# Binder design against the PTS system sorbose-specific EIIB component

Target, from the Terrabacteria group: MSVVMARIDNRLLHGIIVTQWAPVSGATRVMVIDDKVAGDEVLKSTMRMARPAGMAVSIISEETALKNFAAGKYDREKVFVIAKEPETMLHLVESGIELPSLIVGGSLVKEGGVQLTQRAYASAENVQSYKALIAHGVKVTAQFVPADKPVSVADLI

Starting minibinder: DEEVLVKIKYSPNGKKTKLILEVLPEFDLPERVIRIFEYILDLYIDSGDDFTISIRKSDDSIRISVIFNGEETSLRYNLKNKKLEFEED

Co-folded model of the target and the binder:
């Protein structure tokens, strides 16, 4: 199993990832999966500056991530995956990637959405993706920093 | 020779956290460099630890550097072709 931690975060790779989540992940690689950032040289290059000490960084599209996992590129690595939307994580799971758990850290407020925590919302589409992930056996929790008490997302949707 | 244009040390202290951003007005920074600098600040501001950001200029480039947890990471803006240059994965 190459994925050791997965997190939903609308800011992707930023300070609390570097200082709090990466150190407790056990990962050797942090992987940001985001088509917009992967295709924007300014955002991509700038985000790499937030590389956690001693870890490799990938900032890649979903298509590239799926291709690389299928090719076994990360089979001997421990990967911390970060994406903005649960749909990205669902696509990984549907492709056969094992994802034992998913942490919902932060998301933008969306009209008509369900609030999961003070910092995390789920649109109706997000809720369907979280339900599908749970049905695949993924444990989905909401938690902003490791010191927070995790909340089961199944209880909130 | 690189000329230091901006150097900011950010020190969160639990009771008072100050972000001091001063760009010396006599230096003509490209807007793209200013936006990158602001984006880097946003990436590190919630880290909870000290960091230093500097902007240095040479004849052909602007270097933006971050020092965090004893490690330095830099990216370079090439003034001739206006492209960012960064280390490969």
């Amino acid at each position: 199993m190459s994925v050791v931690m997965a997190r939903i975060d609308n800011r992707l790779l930023h300070g609390i990832i570097v200082t709090q989540w990466a150190p407790v992940s056990g990962a050797t690689r942090v992987m940001v999966i985001d088509d917009k950032v992967a295709g924007d040289e300014v955002l991509k290059s700038t985000m790499r500056m937030a590389r956690p000490a001693g870890m490799a960084v990938s900032i890649i599209s979903e298509e590239t991530a799926l291709k690389n996992f299928a090719a076994g590129k990360y089979d001997r690595e421990k990967v911390f995956v970060i994406a903005k939307e649960p749909e990205t994580m669902l696509h990984l799971v549907e492709s056969g990637i094992e994802l034992p758990s998913l942490i919902v850290g932060g998301s933008l407020v969306k009209e008509g959405g369900v609030q999961l925590t003070q910092r995390a919302y789920a649109s109706a589409e997000n809720v369907q993706s979280y339900k599908a992930l749970i049905a695949h056996g993924v444990k989905v929790t909401a938690q902003f920093v490791p010191a927070d008490k995790p909340v089961s997302v199944a209880d909130l949707i | 020779d690189e000329e230091v244009l901006v150097k900011i040390k950010y020190s969160p202290n639990g009771k008072k956290t100050k972000l001091i951003l001063e760009v010396l007005p006599e230096f003509d920074l490209p807007e793209r460099v200013i936006r990158i600098f602001e984006y880097i600040l946003d990436l590190y501001i919630d880290s909870g630890d000290d960091f230093t950001i500097s902007i240095r200029k040479s004849d052909d480039s602007i270097r933006i550097s971050v020092i965090f947890n004893g490690e330095e990471t830099s990216l370079r803006y090439n003034l001739k072709n206006k492209k960012l240059e960064f280390e490969e994965d």

All structures and binding outcomes here were predicted by computation, and none was measured.

## Strand 4 and the binder's C-terminal end

Valine in place of Leu75, on binder strand 4, was predicted to disfavor binding. Neither this mutant nor the starting design settled into a reliable pose, so no contact explained the difference. The starting design remained the template, the best design so far and the basis for the next mutant.

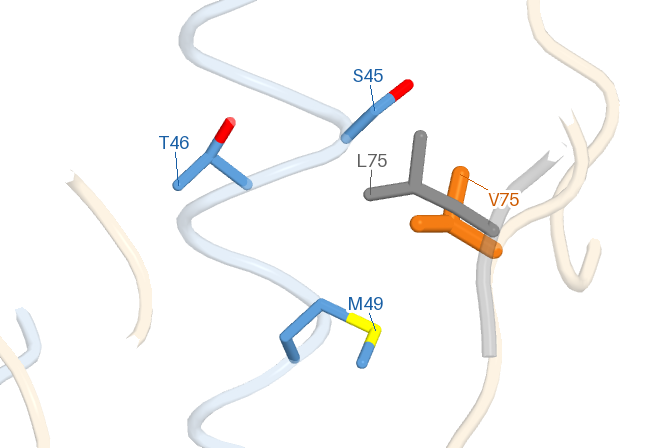
Valine in place of binder Leu75 near target Ser45, Thr46 and Met49, with the old side chain gray, the new one orange and target residues blue. These views use one predicted model apiece and draw its polar contacts as dashes; some don't hold up in repeat predictions, and the text doesn't count them.

Modelling phenylalanine in place of Asp89, the binder's last residue, gave impaired binding. The pose stayed uncertain, leaving no structural explanation, and the substitution was dropped.

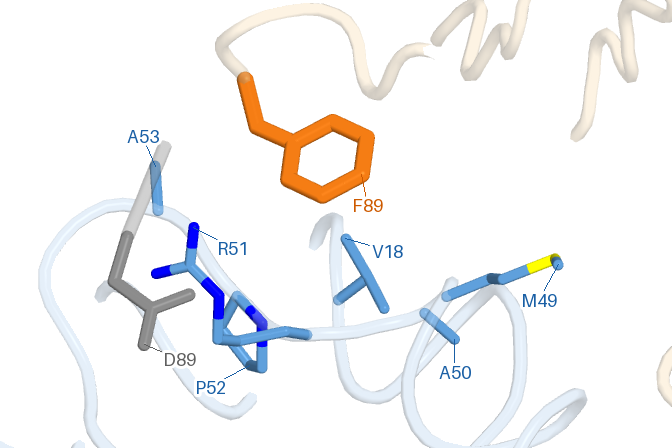
Phenylalanine in place of binder Asp89 near target Met49, Ala50 and Arg51, with the old binder laid onto the new pose.

The expected effect on affinity of tyrosine in place of Phe86, on strand 5, was beneficial. A credible pose appeared, with the tyrosine against target Arg48. The added hydroxyl may have suited this partly polar spot while the ring still provided packing. This mutant became the template.

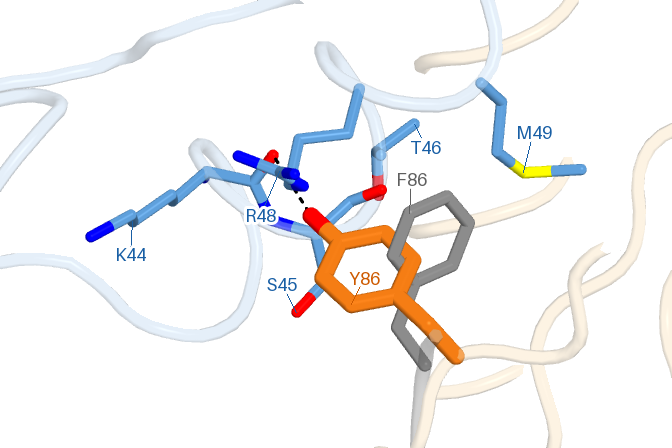
Tyrosine in place of binder Phe86 near target Ser45, Arg48 and Met49.

## Helix 1 and the strands

Aspartate in place of Arg32, in binder helix 1, favored binding in the prediction. The arginine had formed a salt bridge with target Glu41 and touched Val42; aspartate kept only the Val42 contact. However, binder Arg35 now paired with target Asp40 and met Val42, and binder Tyr39 reached target Met47. Binder Phe68 and Leu84 let go of target Val18 and Glu41, respectively. The helix seemed to have found a better seat, worth more than the old salt bridge. The substitution was carried forward.

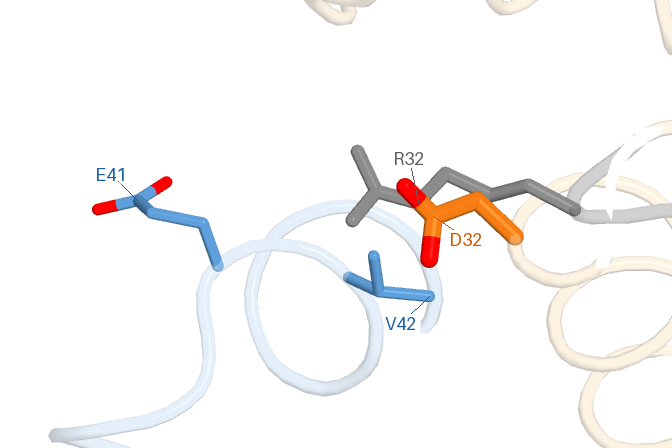
Aspartate in place of binder Arg32 near target Glu41 and Val42.

For phenylalanine in place of Leu84, on strand 5, the model gave severely impaired binding. Leucine had rested against target Val42, and with phenylalanine no dependable pose remained. The rigid ring was probably too bulky for the site, and leucine stayed.

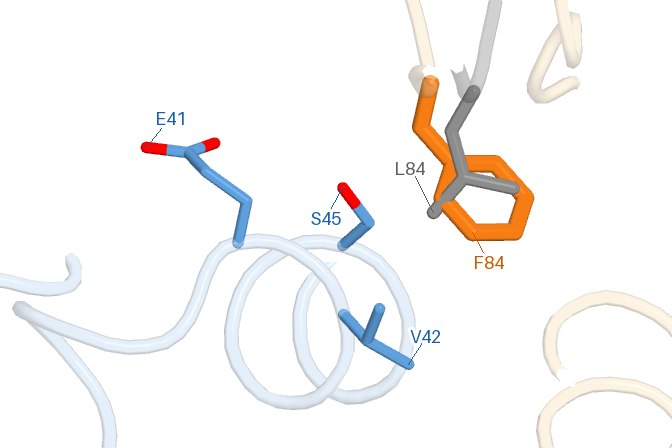
Phenylalanine in place of binder Leu84 near target Glu41, Val42 and Ser45.

Arginine in place of Glu71, on strand 4, had a beneficial predicted effect on affinity. Glutamate had made no lasting contact, whereas arginine hydrogen-bonded to the backbone of target Arg51. That bond may have outweighed the closeness of the two positive charges and the loss of binder Thr73's contact with target Met49. The template took on Arg71.

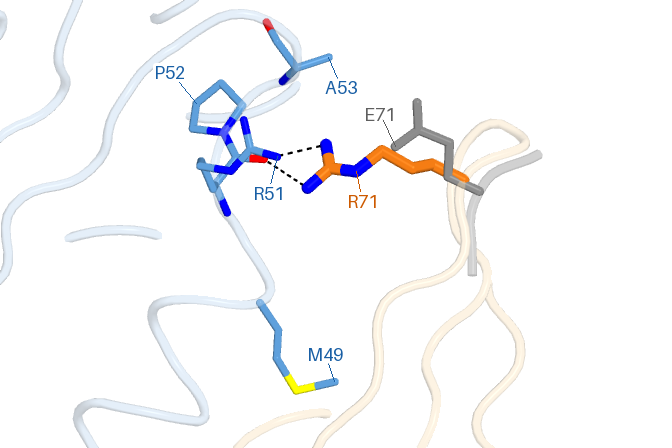
Arginine in place of binder Glu71 near target Met49, Arg51 and Ala53.

Tryptophan in place of Ile40, in helix 1, strongly disfavored predicted binding. Isoleucine had lain against target Met49, but the mutant had no trustworthy pose. There was probably no room for so large a ring, and it was rejected.

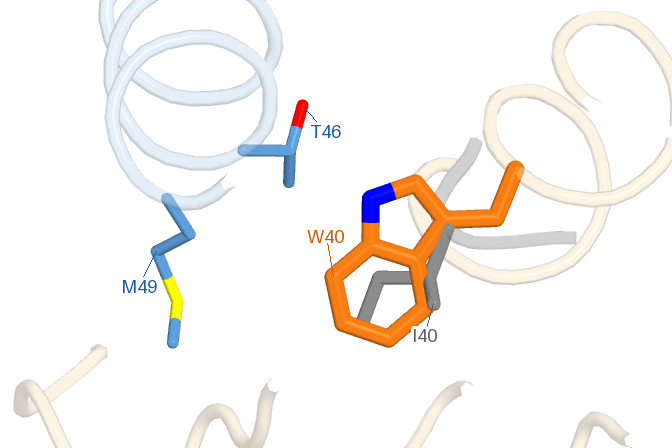
Tryptophan in place of binder Ile40 near target Thr46 and Met49.

With alanine in place of Ile40, the model returned improved binding. Alanine gave up Met49 and only grazed target Thr46, and binder Asp46 lost a hydrogen bond to the backbone of target Gly15. In exchange, binder Leu43 met target Met47, and binder Phe68 met target Gly15 and Val18. Together with the tryptophan result, this suggested that a small residue here let its neighbors close onto the target. This mutant became the template.

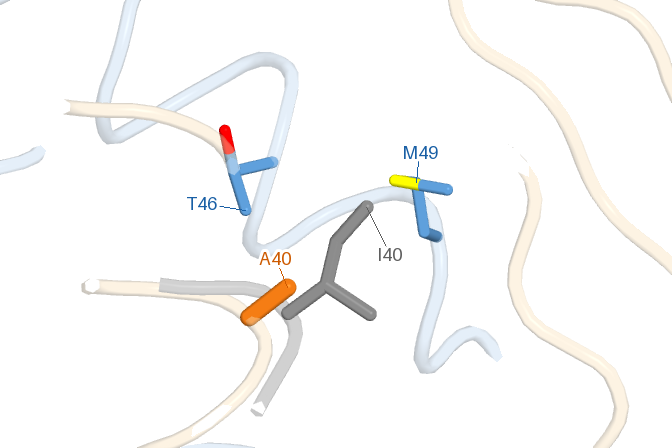
Alanine in place of binder Ile40 near target Thr46 and Met49.

## Facing the target's Val42 to Met49 stretch and Arg11

The expected effect on affinity of glutamine in place of Leu75 was highly detrimental. Leucine had covered target Ser45, Thr46 and Met49, and glutamine missed Thr46. Binder Leu43, Phe68 and Tyr86 also lost their respective contacts with target Met47, Gly15 and Met49. A polar amide was apparently a poor stand-in for leucine's hydrocarbon, and the template was unchanged.

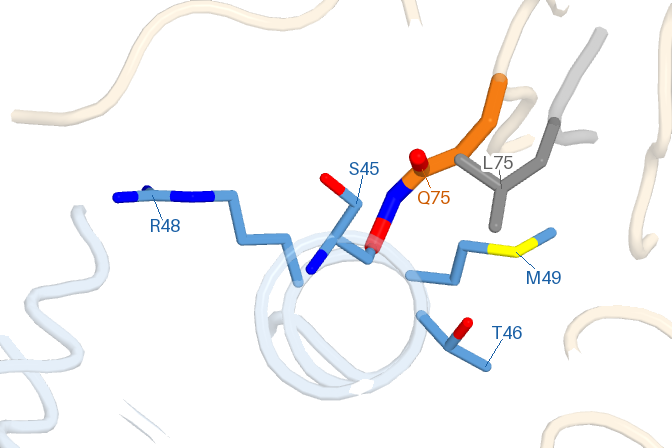
Glutamine in place of binder Leu75 near target Ser45, Thr46 and Met49.

Valine in place of Ile36, in helix 1, had a neutral influence on modelled binding. Both side chains only brushed target Val42 and Thr46, so one methyl group probably mattered little. Binder Thr73 gained a hydrogen bond to the backbone of target Met49 without evident benefit, and isoleucine was retained.

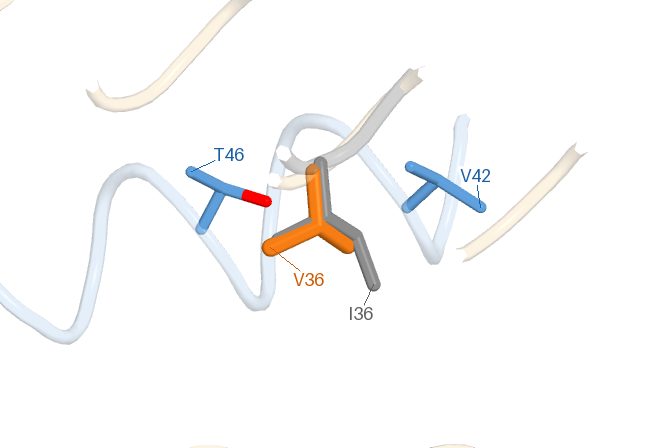
Valine in place of binder Ile36 near target Val42 and Thr46.

The prediction for glutamine in place of Leu84 was greatly impaired binding. Glutamine kept the contact with target Val42 and added a hydrogen bond to the backbone of Glu41, but binder Leu43, Phe68 and Arg71 lost contacts with target Met47, Gly15 and Ala53, respectively. Given the phenylalanine result, the position seemed to need both leucine's size and its nonpolar character. The mutant was discarded.

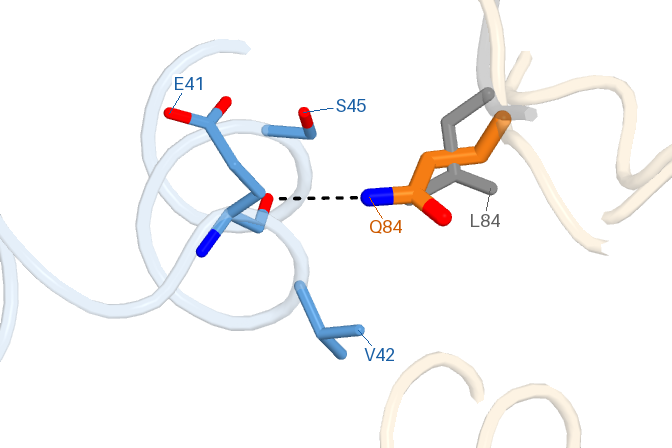
Glutamine in place of binder Leu84 near target Glu41, Val42 and Ser45.

Asparagine in place of Asp42, in helix 1, had a detrimental computed effect on affinity. The binder's backbone still hydrogen-bonded to target Arg11, but the neutral amide could not keep aspartate's salt bridge to it. Binder Leu43 and Phe68 also slipped from target Met47 and Gly15. The missing negative charge was the likely cause, and aspartate stayed.

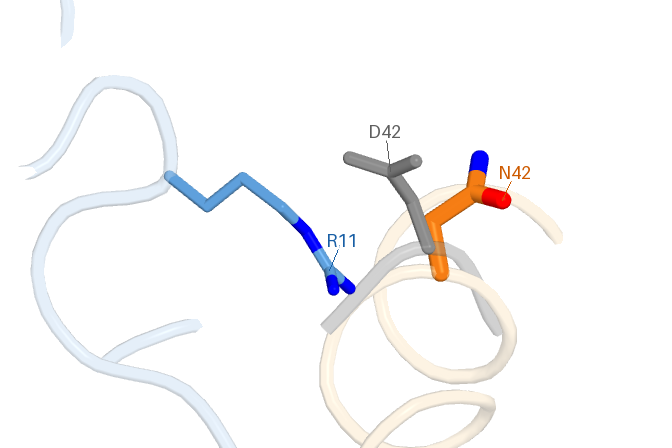
Asparagine in place of binder Asp42 near target Arg11.

Threonine in place of Leu75 was predicted to disfavor binding strongly. It traded leucine's packing across target Ser45, Thr46 and Met49 for a hydrogen bond to Ser45. Binder Thr73 bonded to the backbone of target Met49, while binder Phe68 left target Gly15. Valine, glutamine and threonine had all fallen short, suggesting that the site needed both reach and hydrophobicity. Leucine was kept.

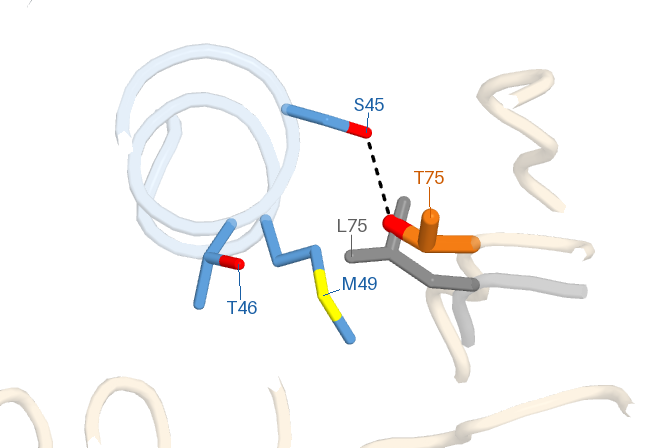
Threonine in place of binder Leu75 near target Ser45, Thr46 and Met49.

## Helix 1 and the loop that follows it

Modelling histidine in place of Tyr39 gave impaired binding. Tyrosine had spanned target Leu43, Thr46 and Met47, and the smaller, more polar ring reached only the first two. Binder Asp42 also lost its salt bridge with target Arg11. The larger ring appeared to fit this mostly nonpolar patch better, and it remained in the template.

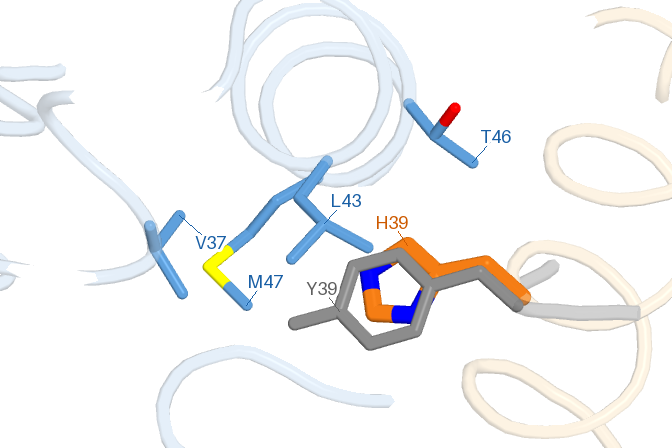
Histidine in place of binder Tyr39 near target Leu43, Thr46 and Met47.

The expected effect on affinity of leucine in place of Arg35 was sharply detrimental. Leucine still touched target Val42 but could not form arginine's salt bridge with Asp40. Binder Ile36 gained packing with target Val42 and binder Ser47 a backbone hydrogen bond to target Thr19, while binder Phe68 lost target Gly15. The gains apparently could not replace the charge pair, and arginine stayed.

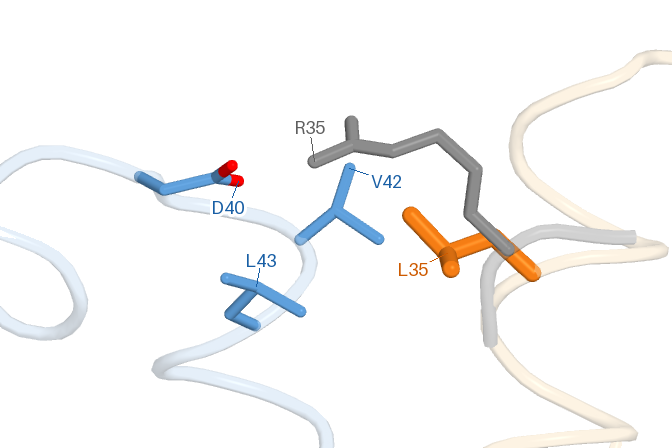
Leucine in place of binder Arg35 near target Asp40, Val42 and Leu43.

Glutamate in place of Asp42 had a neutral influence on predicted binding. It made only glancing contact with target Arg11, losing both the salt bridge and the backbone hydrogen bond, while binder Thr73 bonded to the backbone of target Met49. Set beside asparagine, this suggested that negative charge near Arg11 mattered more than an exact pairing. The template kept aspartate.

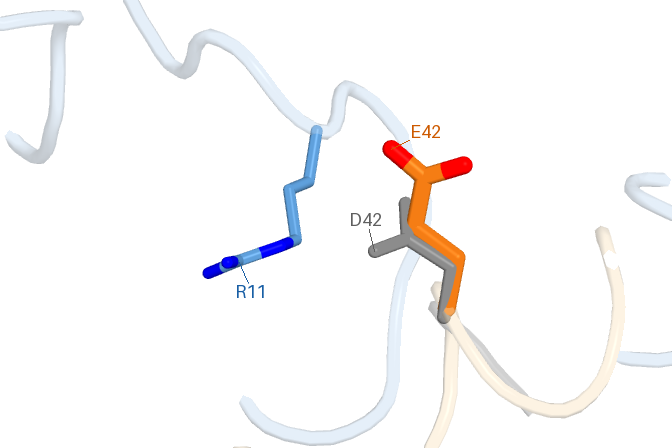
Glutamate in place of binder Asp42 near target Arg11.

For phenylalanine in place of Tyr44, the model gave improved binding. Tyrosine had scarcely reached target Met49 and Ala50, whereas phenylalanine nestled against both. Binder Ser47 gained a backbone hydrogen bond to target Thr19, and binder Phe68 lost target Gly15. Removing the hydroxyl probably let the ring settle onto these nonpolar side chains. The substitution was carried forward.

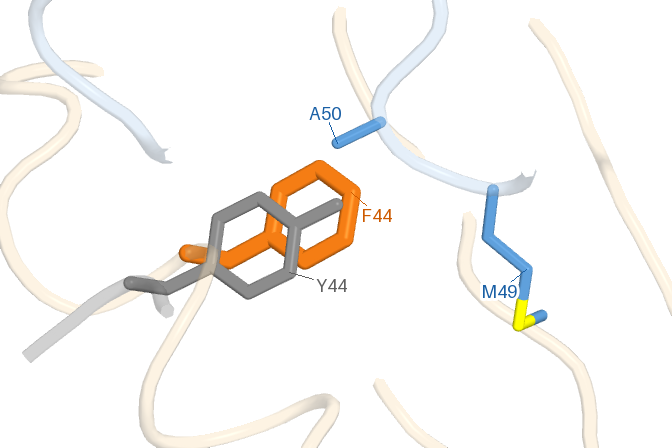
Phenylalanine in place of binder Tyr44 near target Met49 and Ala50.

Aspartate in place of Ser47, in the binder's loop, had essentially no expected effect on affinity. Serine had touched target Gly15 and bonded through its backbone to Thr19. Aspartate formed a salt bridge with target Arg11 and hydrogen bonds to His14 and the backbones of Gly15 and Ile16. Binder Ile45, Asp49 and Phe68 gained contacts too, but binder Asp46 lost its links to target Arg11 and His14. One aspartate seemed largely to have taken over the other's job, and serine was retained.

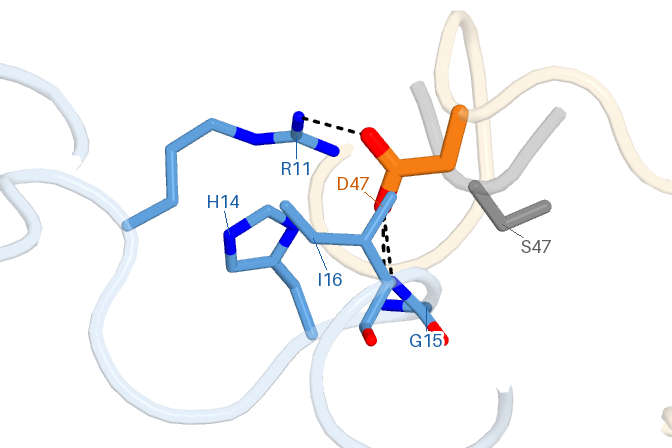
Aspartate in place of binder Ser47 near target Arg11, His14, Gly15 and Ile16, with the old binder laid onto the new pose.

## What the target wants from a binder

The best design carried Asp32, Ala40, Phe44, Arg71 and Tyr86. It had a confidently modelled interface and was predicted to bind far better than the start.

Final sequence: DEEVLVKIKYSPNGKKTKLILEVLPEFDLPEDVIRIFEYALDLFIDSGDDFTISIRKSDDSIRISVIFNGRETSLRYNLKNKKLEYEED

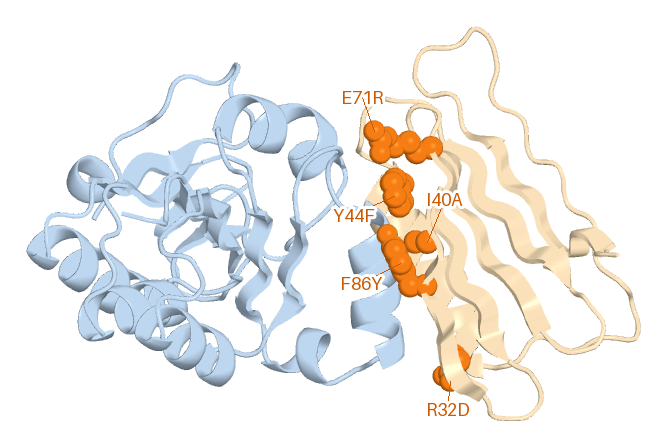
The final complex, with the target pale blue, the binder pale orange and side chains that differ from the start as orange spheres.

The predictions favored close, mostly nonpolar packing along the target's Val42 to Ala50 stretch. On the binder, this meant leucines at 75 and 84, tyrosine at 39, phenylalanine at 44, and tyrosine at 86 against target Arg48 and Met49. Small alanine was preferred at 40. Binder Leu43, Val66 and Phe68 also contributed packing, though they were never varied.

Around that core, the predictions favored binder Arg35 opposite target Asp40 and an acidic residue at binder position 42 near target Arg11, which binder Asp46 also engaged. Aspartate at 32 and arginine at 71 were preferred, although contacts explained these less well.

The substitutions to avoid were bulky rings at binder positions 40 and 84, shorter or polar residues at 75, glutamine at 84, histidine at 39, and neutral residues at 35 or 42. New hydrogen bonds did not rescue predicted binding when hydrophobic packing was lost.